The target is an ArpU family transcriptional regulator.

Target sequence: MERIEFVENVNLGVGIDQRATARKVRIFLKYTFSDYLIKAGYHRTDLTSPQLDVVGISAHSGSNSAESKMMRIFDMQNRCKAVYHAISCCKDSSKQPFRTILKSLYIDELEDWQVADKIGYSDSRYDDLKRYALCQFADAIDTWKTLYEVNIPDLKVPEK

Starting binder: SYQDLVKDASPEKQKEFKEVMDLLMNTKLDSDKLYALIDELEKNIGDPKKGDEILDEIFAEAAKLRAEIEAAQ

All structures here are computed, and every verdict on binding comes from a prediction about the interface, not a measurement.

The first mutant combines Y to M at position 2 with E to F at position 42. The binder's Y2, in helix 1, packs against target Y31, T32 and D35 and hydrogen-bonds to T32. Its E42, in helix 3, forms a salt bridge with target K30 and both touches and hydrogen-bonds to target Y31. Once this variant is adopted, the binder is predicted to hold the target more loosely. M2 keeps only the Y31 contact, and F42 merely rests against K30. Both positions lose polar interactions, so either could be responsible. The starting design remains the current lead.

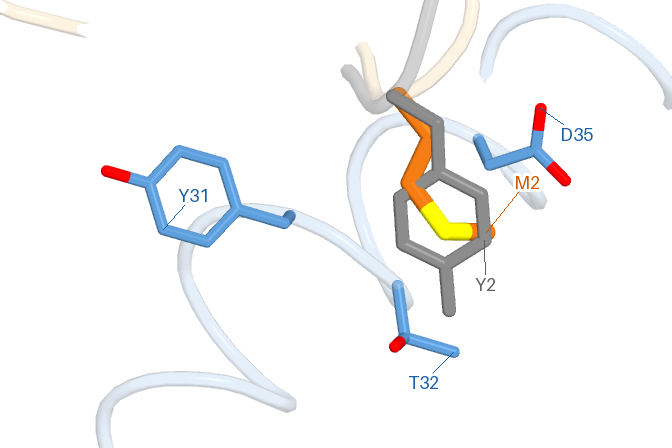
Y to M at position 2, with the old side chain in gray, the new one in orange and target Y31, T32 and D35 in blue. These views use one predicted model apiece and draw its polar contacts as dashes; the text follows the consensus of the predictions, so the two can differ.

The next mutant has E to I at position 42 alone, replacing the glutamate that engages target K30 and Y31. If you make this edit, predicted binding goes down. I42 still touches Y31 but can form neither the salt bridge nor the hydrogen bond, and binder I38 loses its packing on Y31. Hydrophobic contact appears to be a poor substitute for a carboxylate here.

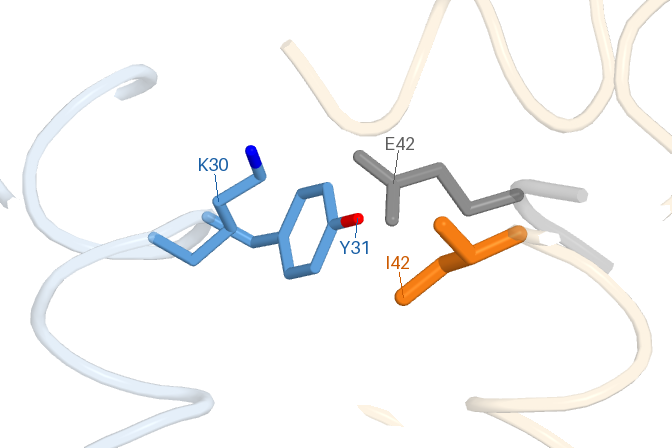
E to I at position 42, with target K30 and Y31.

Two loop edits follow, S to G at position 1 and D to E at position 30. Binder S1 lies against target S34, while D30 packs on target A20 and pairs with R23. In terms of predicted binding, this is a large step backward from the current lead. G1 only grazes target Y31 and S34, and E30 loses both its partners, just brushing target K160. Several contacts elsewhere also disappear. Keeping a charge evidently does not guarantee keeping a salt bridge, although the two edits cannot be judged separately.

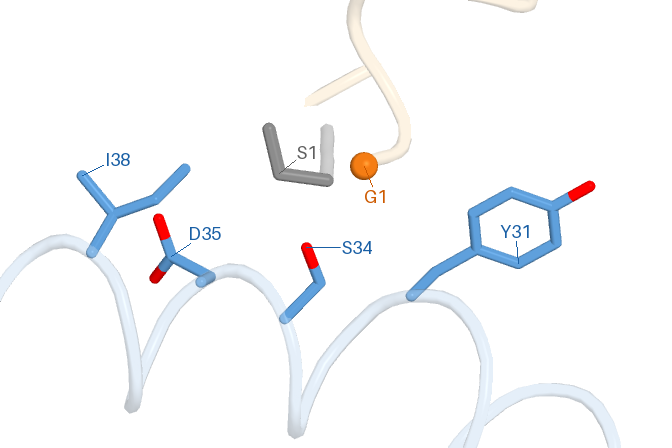
S to G at position 1, with target Y31, S34, D35 and I38.

Next come S to N at position 31, in the loop before helix 3, and A to S at position 36, within that helix. Neither original residue makes steady contact with the target. Carrying both edits, the binder is predicted to be much stronger than the current lead. The new residues make no steady contact either, but binder D39 gains a hydrogen bond to target Y31. Asparagine often caps the start of a helix, so an effect on how helix 3 sits is conceivable. Still, the contacts hardly explain so large a gain, and neither edit can claim it alone. This mutant becomes the current lead.

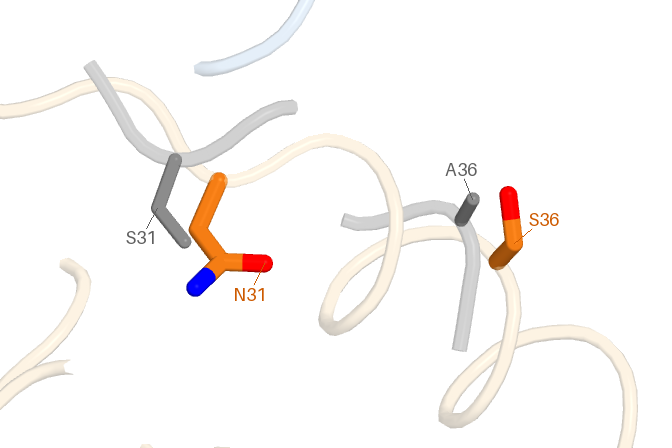
S to N at position 31 and A to S at position 36, with no target residue near enough to be drawn.

The following mutant pairs Q to S at position 3 with M to F at position 25. Binder Q3 only skims target D35, I38 and K39. M25, in helix 2, nestles among target K24, I27, F28 and P153, and its backbone hydrogen-bonds to K24. With this variant adopted, the modelled binder holds the target far more loosely. S3 has no steady contact. F25 keeps the same neighbors and adds target L155, but the backbone hydrogen bond is gone. A rigid ring may fit this hydrophobic patch less well than a flexible methionine, though the edit at position 3 could contribute.

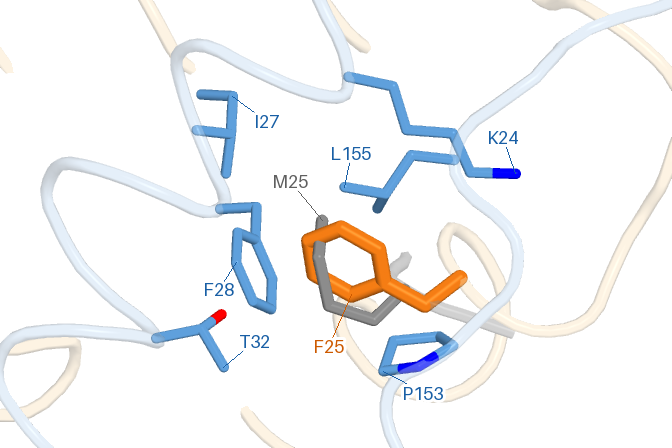
M to F at position 25, with target K24, I27, F28, T32, P153 and L155.

Another mutant carries K to P at position 28 and E to K at position 53. Binder K28, in a loop, packs on target P158, whereas E53, in helix 4, has no steady target contact. Make these edits, and expected binding falls. P28 only brushes target V157 and P158, K53 finds no partner, and binder D39 loses its hydrogen bond to target Y31. Proline shortens the side chain's reach and constrains the loop, which may matter, but the charge reversal at position 53 cannot be excluded.

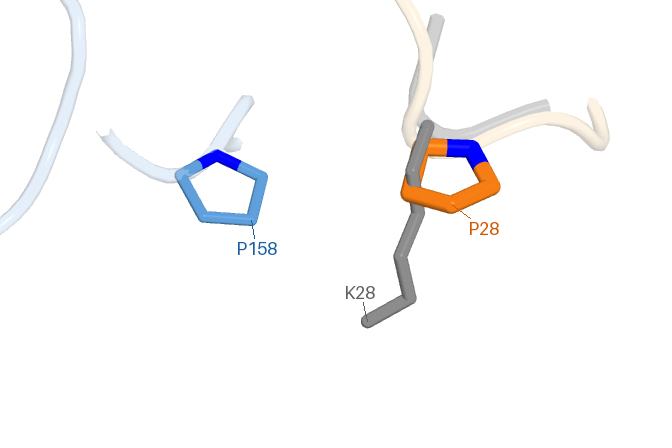
K to P at position 28, with target P158.

The neighboring edit, L to E at position 29, replaces a binder loop residue with no steady target contact. For predicted binding, this is a step backward. E29 makes only a glancing contact with target K160. The interface does not explain the loss; perhaps the leucine helps hold the binder's own loop in shape.

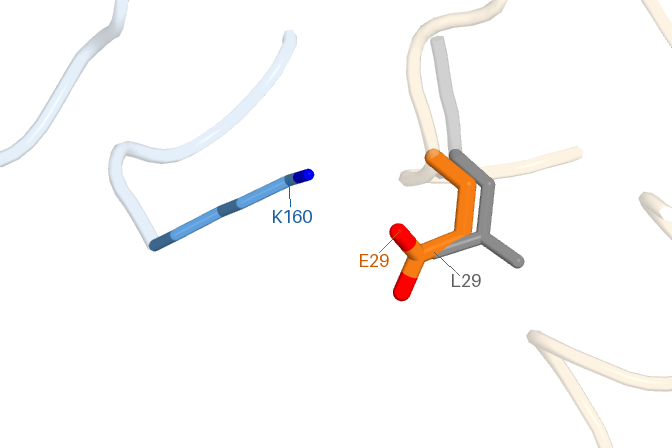
L to E at position 29, with target K160.

The next mutant joins N to D at position 26 with Y to F at position 35. Binder N26, in helix 2, lightly touches target P153, and Y35, in helix 3, lies across target R23, K24 and I27. With these edits, the binder is probably weaker than the current lead. Both new residues keep the old contacts, so the cause is unclear. The missing hydroxyl and the added negative charge are both candidates.

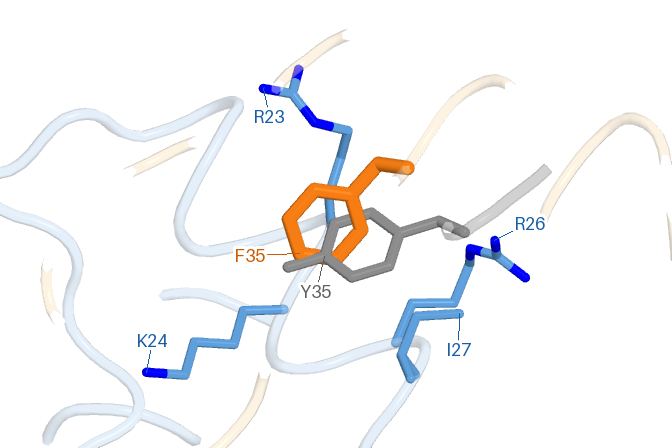
Y to F at position 35, with target R23, K24, R26 and I27.

Now consider S to L at position 1 with D to W at position 32. In the current lead, binder S1 makes a backbone hydrogen bond to target S34 and packs on target I38, while D32, in helix 3, sits against target R23. Once this variant is adopted, the binder is expected to grip the target much more loosely. L1 moves to target K30 and Y31, and W32 stays against R23. Binder K28 loses its contact with target P158, and D39 its hydrogen bond to Y31. Added bulk may disturb the fit, and tryptophan cannot complement arginine's charge as aspartate can, but the blame cannot be divided.

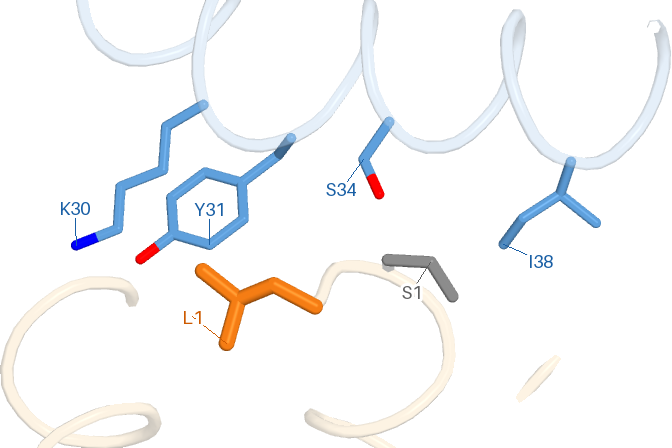
S to L at position 1, with target K30, Y31, S34 and I38.

A single edit, M to W at position 25, replaces the methionine seated among target K24, I27, F28 and P153. If you make it, computed binding drops sharply. W25 leaves that patch for target T32, and the whole binder shifts. The backbone hydrogen bonds from binder positions 25 and 27 to target K24 are both lost, as is the one from S1 to target S34. As with phenylalanine, the likely problem is a ring too bulky or rigid to sit where methionine does.

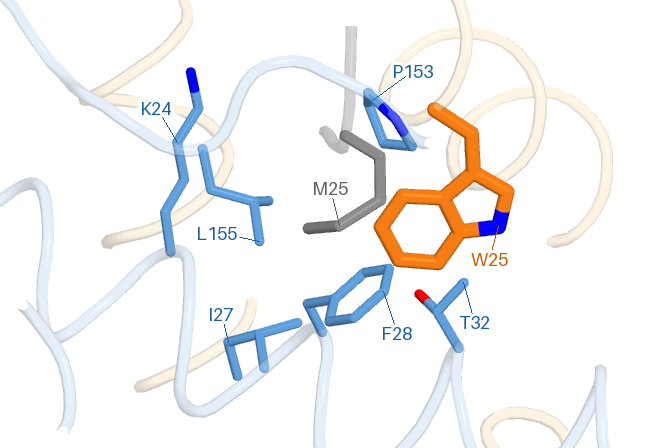
M to W at position 25, with target K24, I27, F28, T32, P153 and L155.

The edit I to A at position 38 shortens a helix 3 side chain that packs on target Y31. In predicted binding, it is a major step down from the current lead. A38 just reaches target I27. Binder S1, D32 and D39 also lose interactions, with target S34, R23 and Y31 respectively. Losses so widespread suggest that the isoleucine supports the shape of the binding surface as well as touching the target.

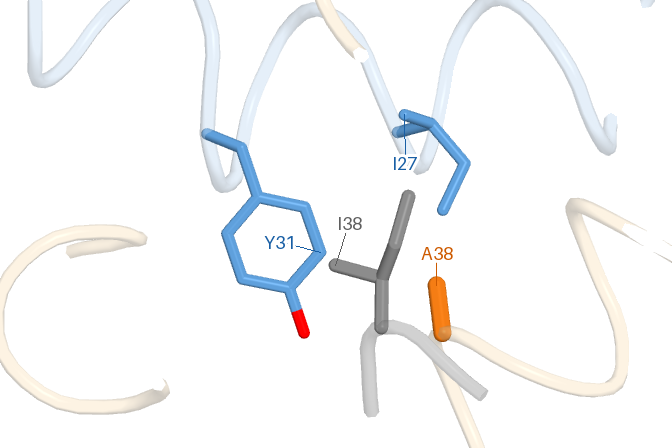
I to A at position 38, with target I27 and Y31.

The edit Y to M at position 2 now appears alone. In the current lead, binder Y2 packs against target Y31 and D35. Carrying methionine there, the binder is probably weaker. M2 retains only Y31, and the hydrogen bonds from binder S1 to target S34 and from D39 to Y31 disappear. The broad tyrosine ring seems to span this stretch of target helix better than a slender chain.

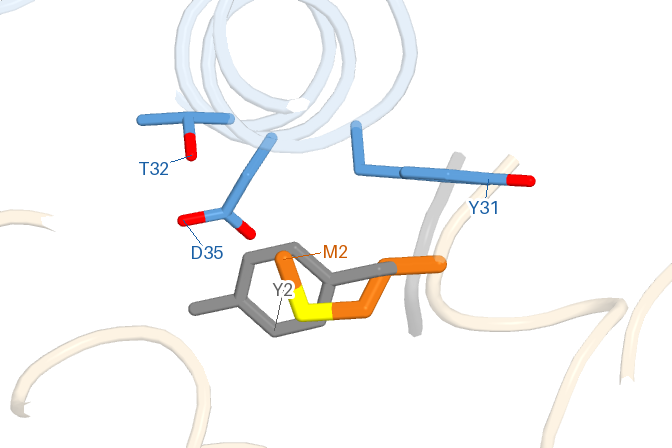
Y to M at position 2, with target Y31, T32 and D35.

The next mutant has Q to E at position 3 and D to E at position 52. Binder Q3 grazes target D35, I38 and K39, while D52, in helix 4, has no steady contact. With this variant adopted, the binder is predicted to bind about as before. Neither glutamate engages the target steadily, which fits two peripheral positions that tolerate modest changes. The edits are not carried forward.

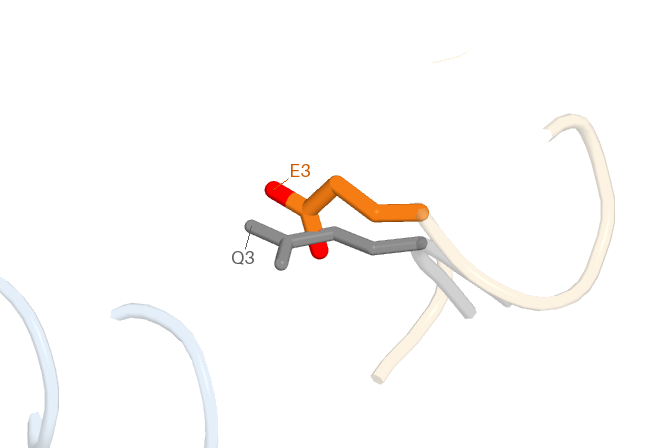
Q to E at position 3, with the old binder laid onto the new pose and no target residue near enough to be drawn.

Another mutant combines K to N at position 18 with M to F at position 25, both in helix 2. Binder K18 has no steady target contact, while M25 occupies the patch formed by target K24, I27, F28 and P153. Make both edits, and predicted binding falls steeply. N18 finds no partner, and F25 again reaches target L155 while losing the backbone hydrogen bond to K24. The binder shifts, and its Y2, D32 and I38 each lose a contact. Phenylalanine has now fared badly alongside two different edits, which, together with the tryptophan result, points to position 25 as the likely cause.

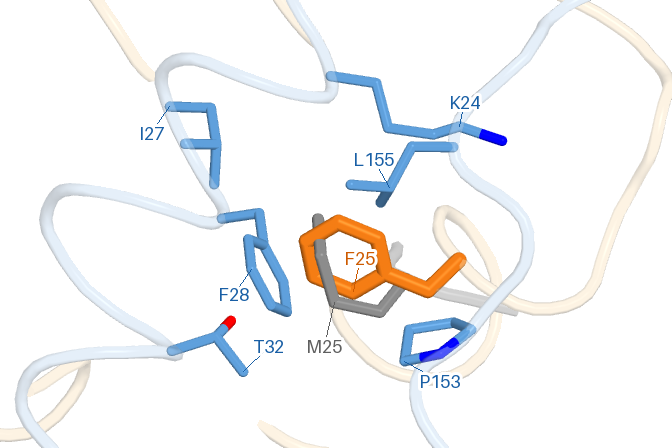
M to F at position 25, with target K24, I27, F28, T32, P153 and L155.

The edit E to R at position 42 reverses the charge of the binder residue that pairs with target K30 and hydrogen-bonds to Y31. In terms of computed binding, it falls far behind the current lead. No reliable binding arrangement emerges, so new contacts cannot be described. Repulsion is a plausible cause, since arginine would face target K30 with R26 nearby.

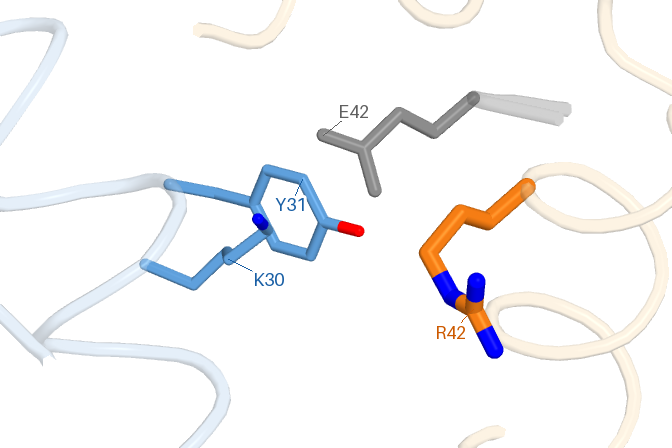
E to R at position 42, with target K30 and Y31.

The edit M to V at position 21 changes a helix 2 residue that lightly touches target I27, Y31 and T32. Carrying valine, the binder is predicted to be stronger than the current lead. V21 makes the same light contacts, but binder E42 gains a second salt bridge, to target R26. Meanwhile, binder I38 and D39 lose their interactions with target Y31, S1 loses its hydrogen bond to S34, and binder D30 comes near the like-charged target D17. The smaller side chain may let the helices settle differently, though these mixed changes do not clearly explain the gain. This mutant becomes the current lead.

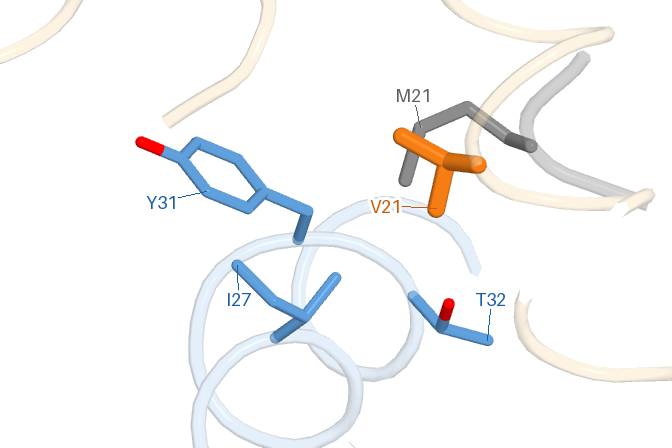
M to V at position 21, with target I27, Y31 and T32.

On this background, E to R at position 42 replaces a glutamate that now bridges target R26 and K30 while still engaging Y31. Once this variant is adopted, the binder is predicted to hold the target far more loosely. It docks in a different way, with R42 forming a salt bridge to target D139, touching D142 and T143, and hydrogen-bonding to T143. The original basic surface probably repels arginine, and the acidic partners it finds elsewhere do not compensate.

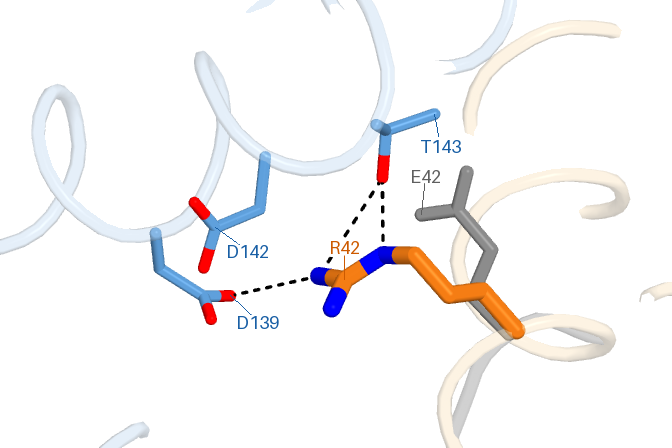
E to R at position 42, with the old binder laid onto the new pose and target D139, D142 and T143 drawn.

The best design overall therefore carries M to V at position 21, S to N at position 31 and A to S at position 36. Its interface is modelled with confidence, and its predicted binding is far better than that of the starting design.

Final binder: SYQDLVKDASPEKQKEFKEVVDLLMNTKLDNDKLYSLIDELEKNIGDPKKGDEILDEIFAEAAKLRAEIEAAQ

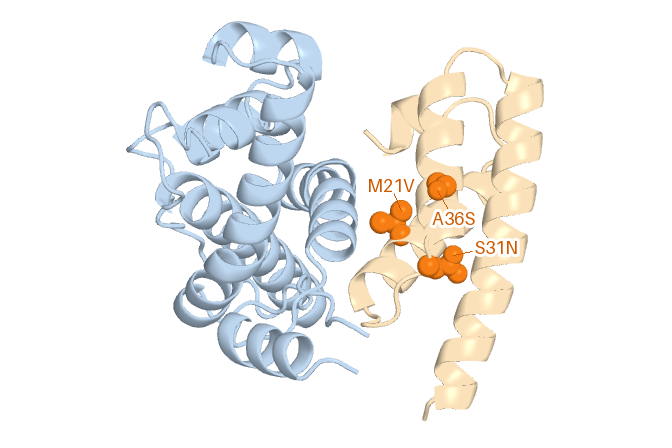
The final complex, with the target in pale blue, the binder in pale orange and the side chains that differ from the start as orange spheres.

Against this target, the predictions favor acidic side chains facing the basic face of its helix. Binder D30 and D32 pair with target R23, D39 with R26, and E42 with both R26 and K30, while binder K28 meets the oppositely charged target D154. The evidence is clearest at position 42, where glutamate also hydrogen-bonds to target Y31, and where hydrophobic and especially positive replacements are best avoided.

The predictions also favor a flexible methionine at position 25, lying against target K24, I27, F28 and P153, with the backbone at positions 25 and 27 hydrogen-bonded to K24. Aromatic rings at position 25 are disfavored even when they touch more residues. Binder Y2 and L5 cover target Y31, with tyrosine preferred to methionine at position 2, and binder Y35 lies over target R23, K24 and I27. Alanine at position 38 and glutamate at position 29 are disfavored, possibly because the larger hydrophobic residues there support the binder's shape. The predicted gains come from the margins, with valine at position 21 and the pair N31 and S36, which leave the central side chains unchanged.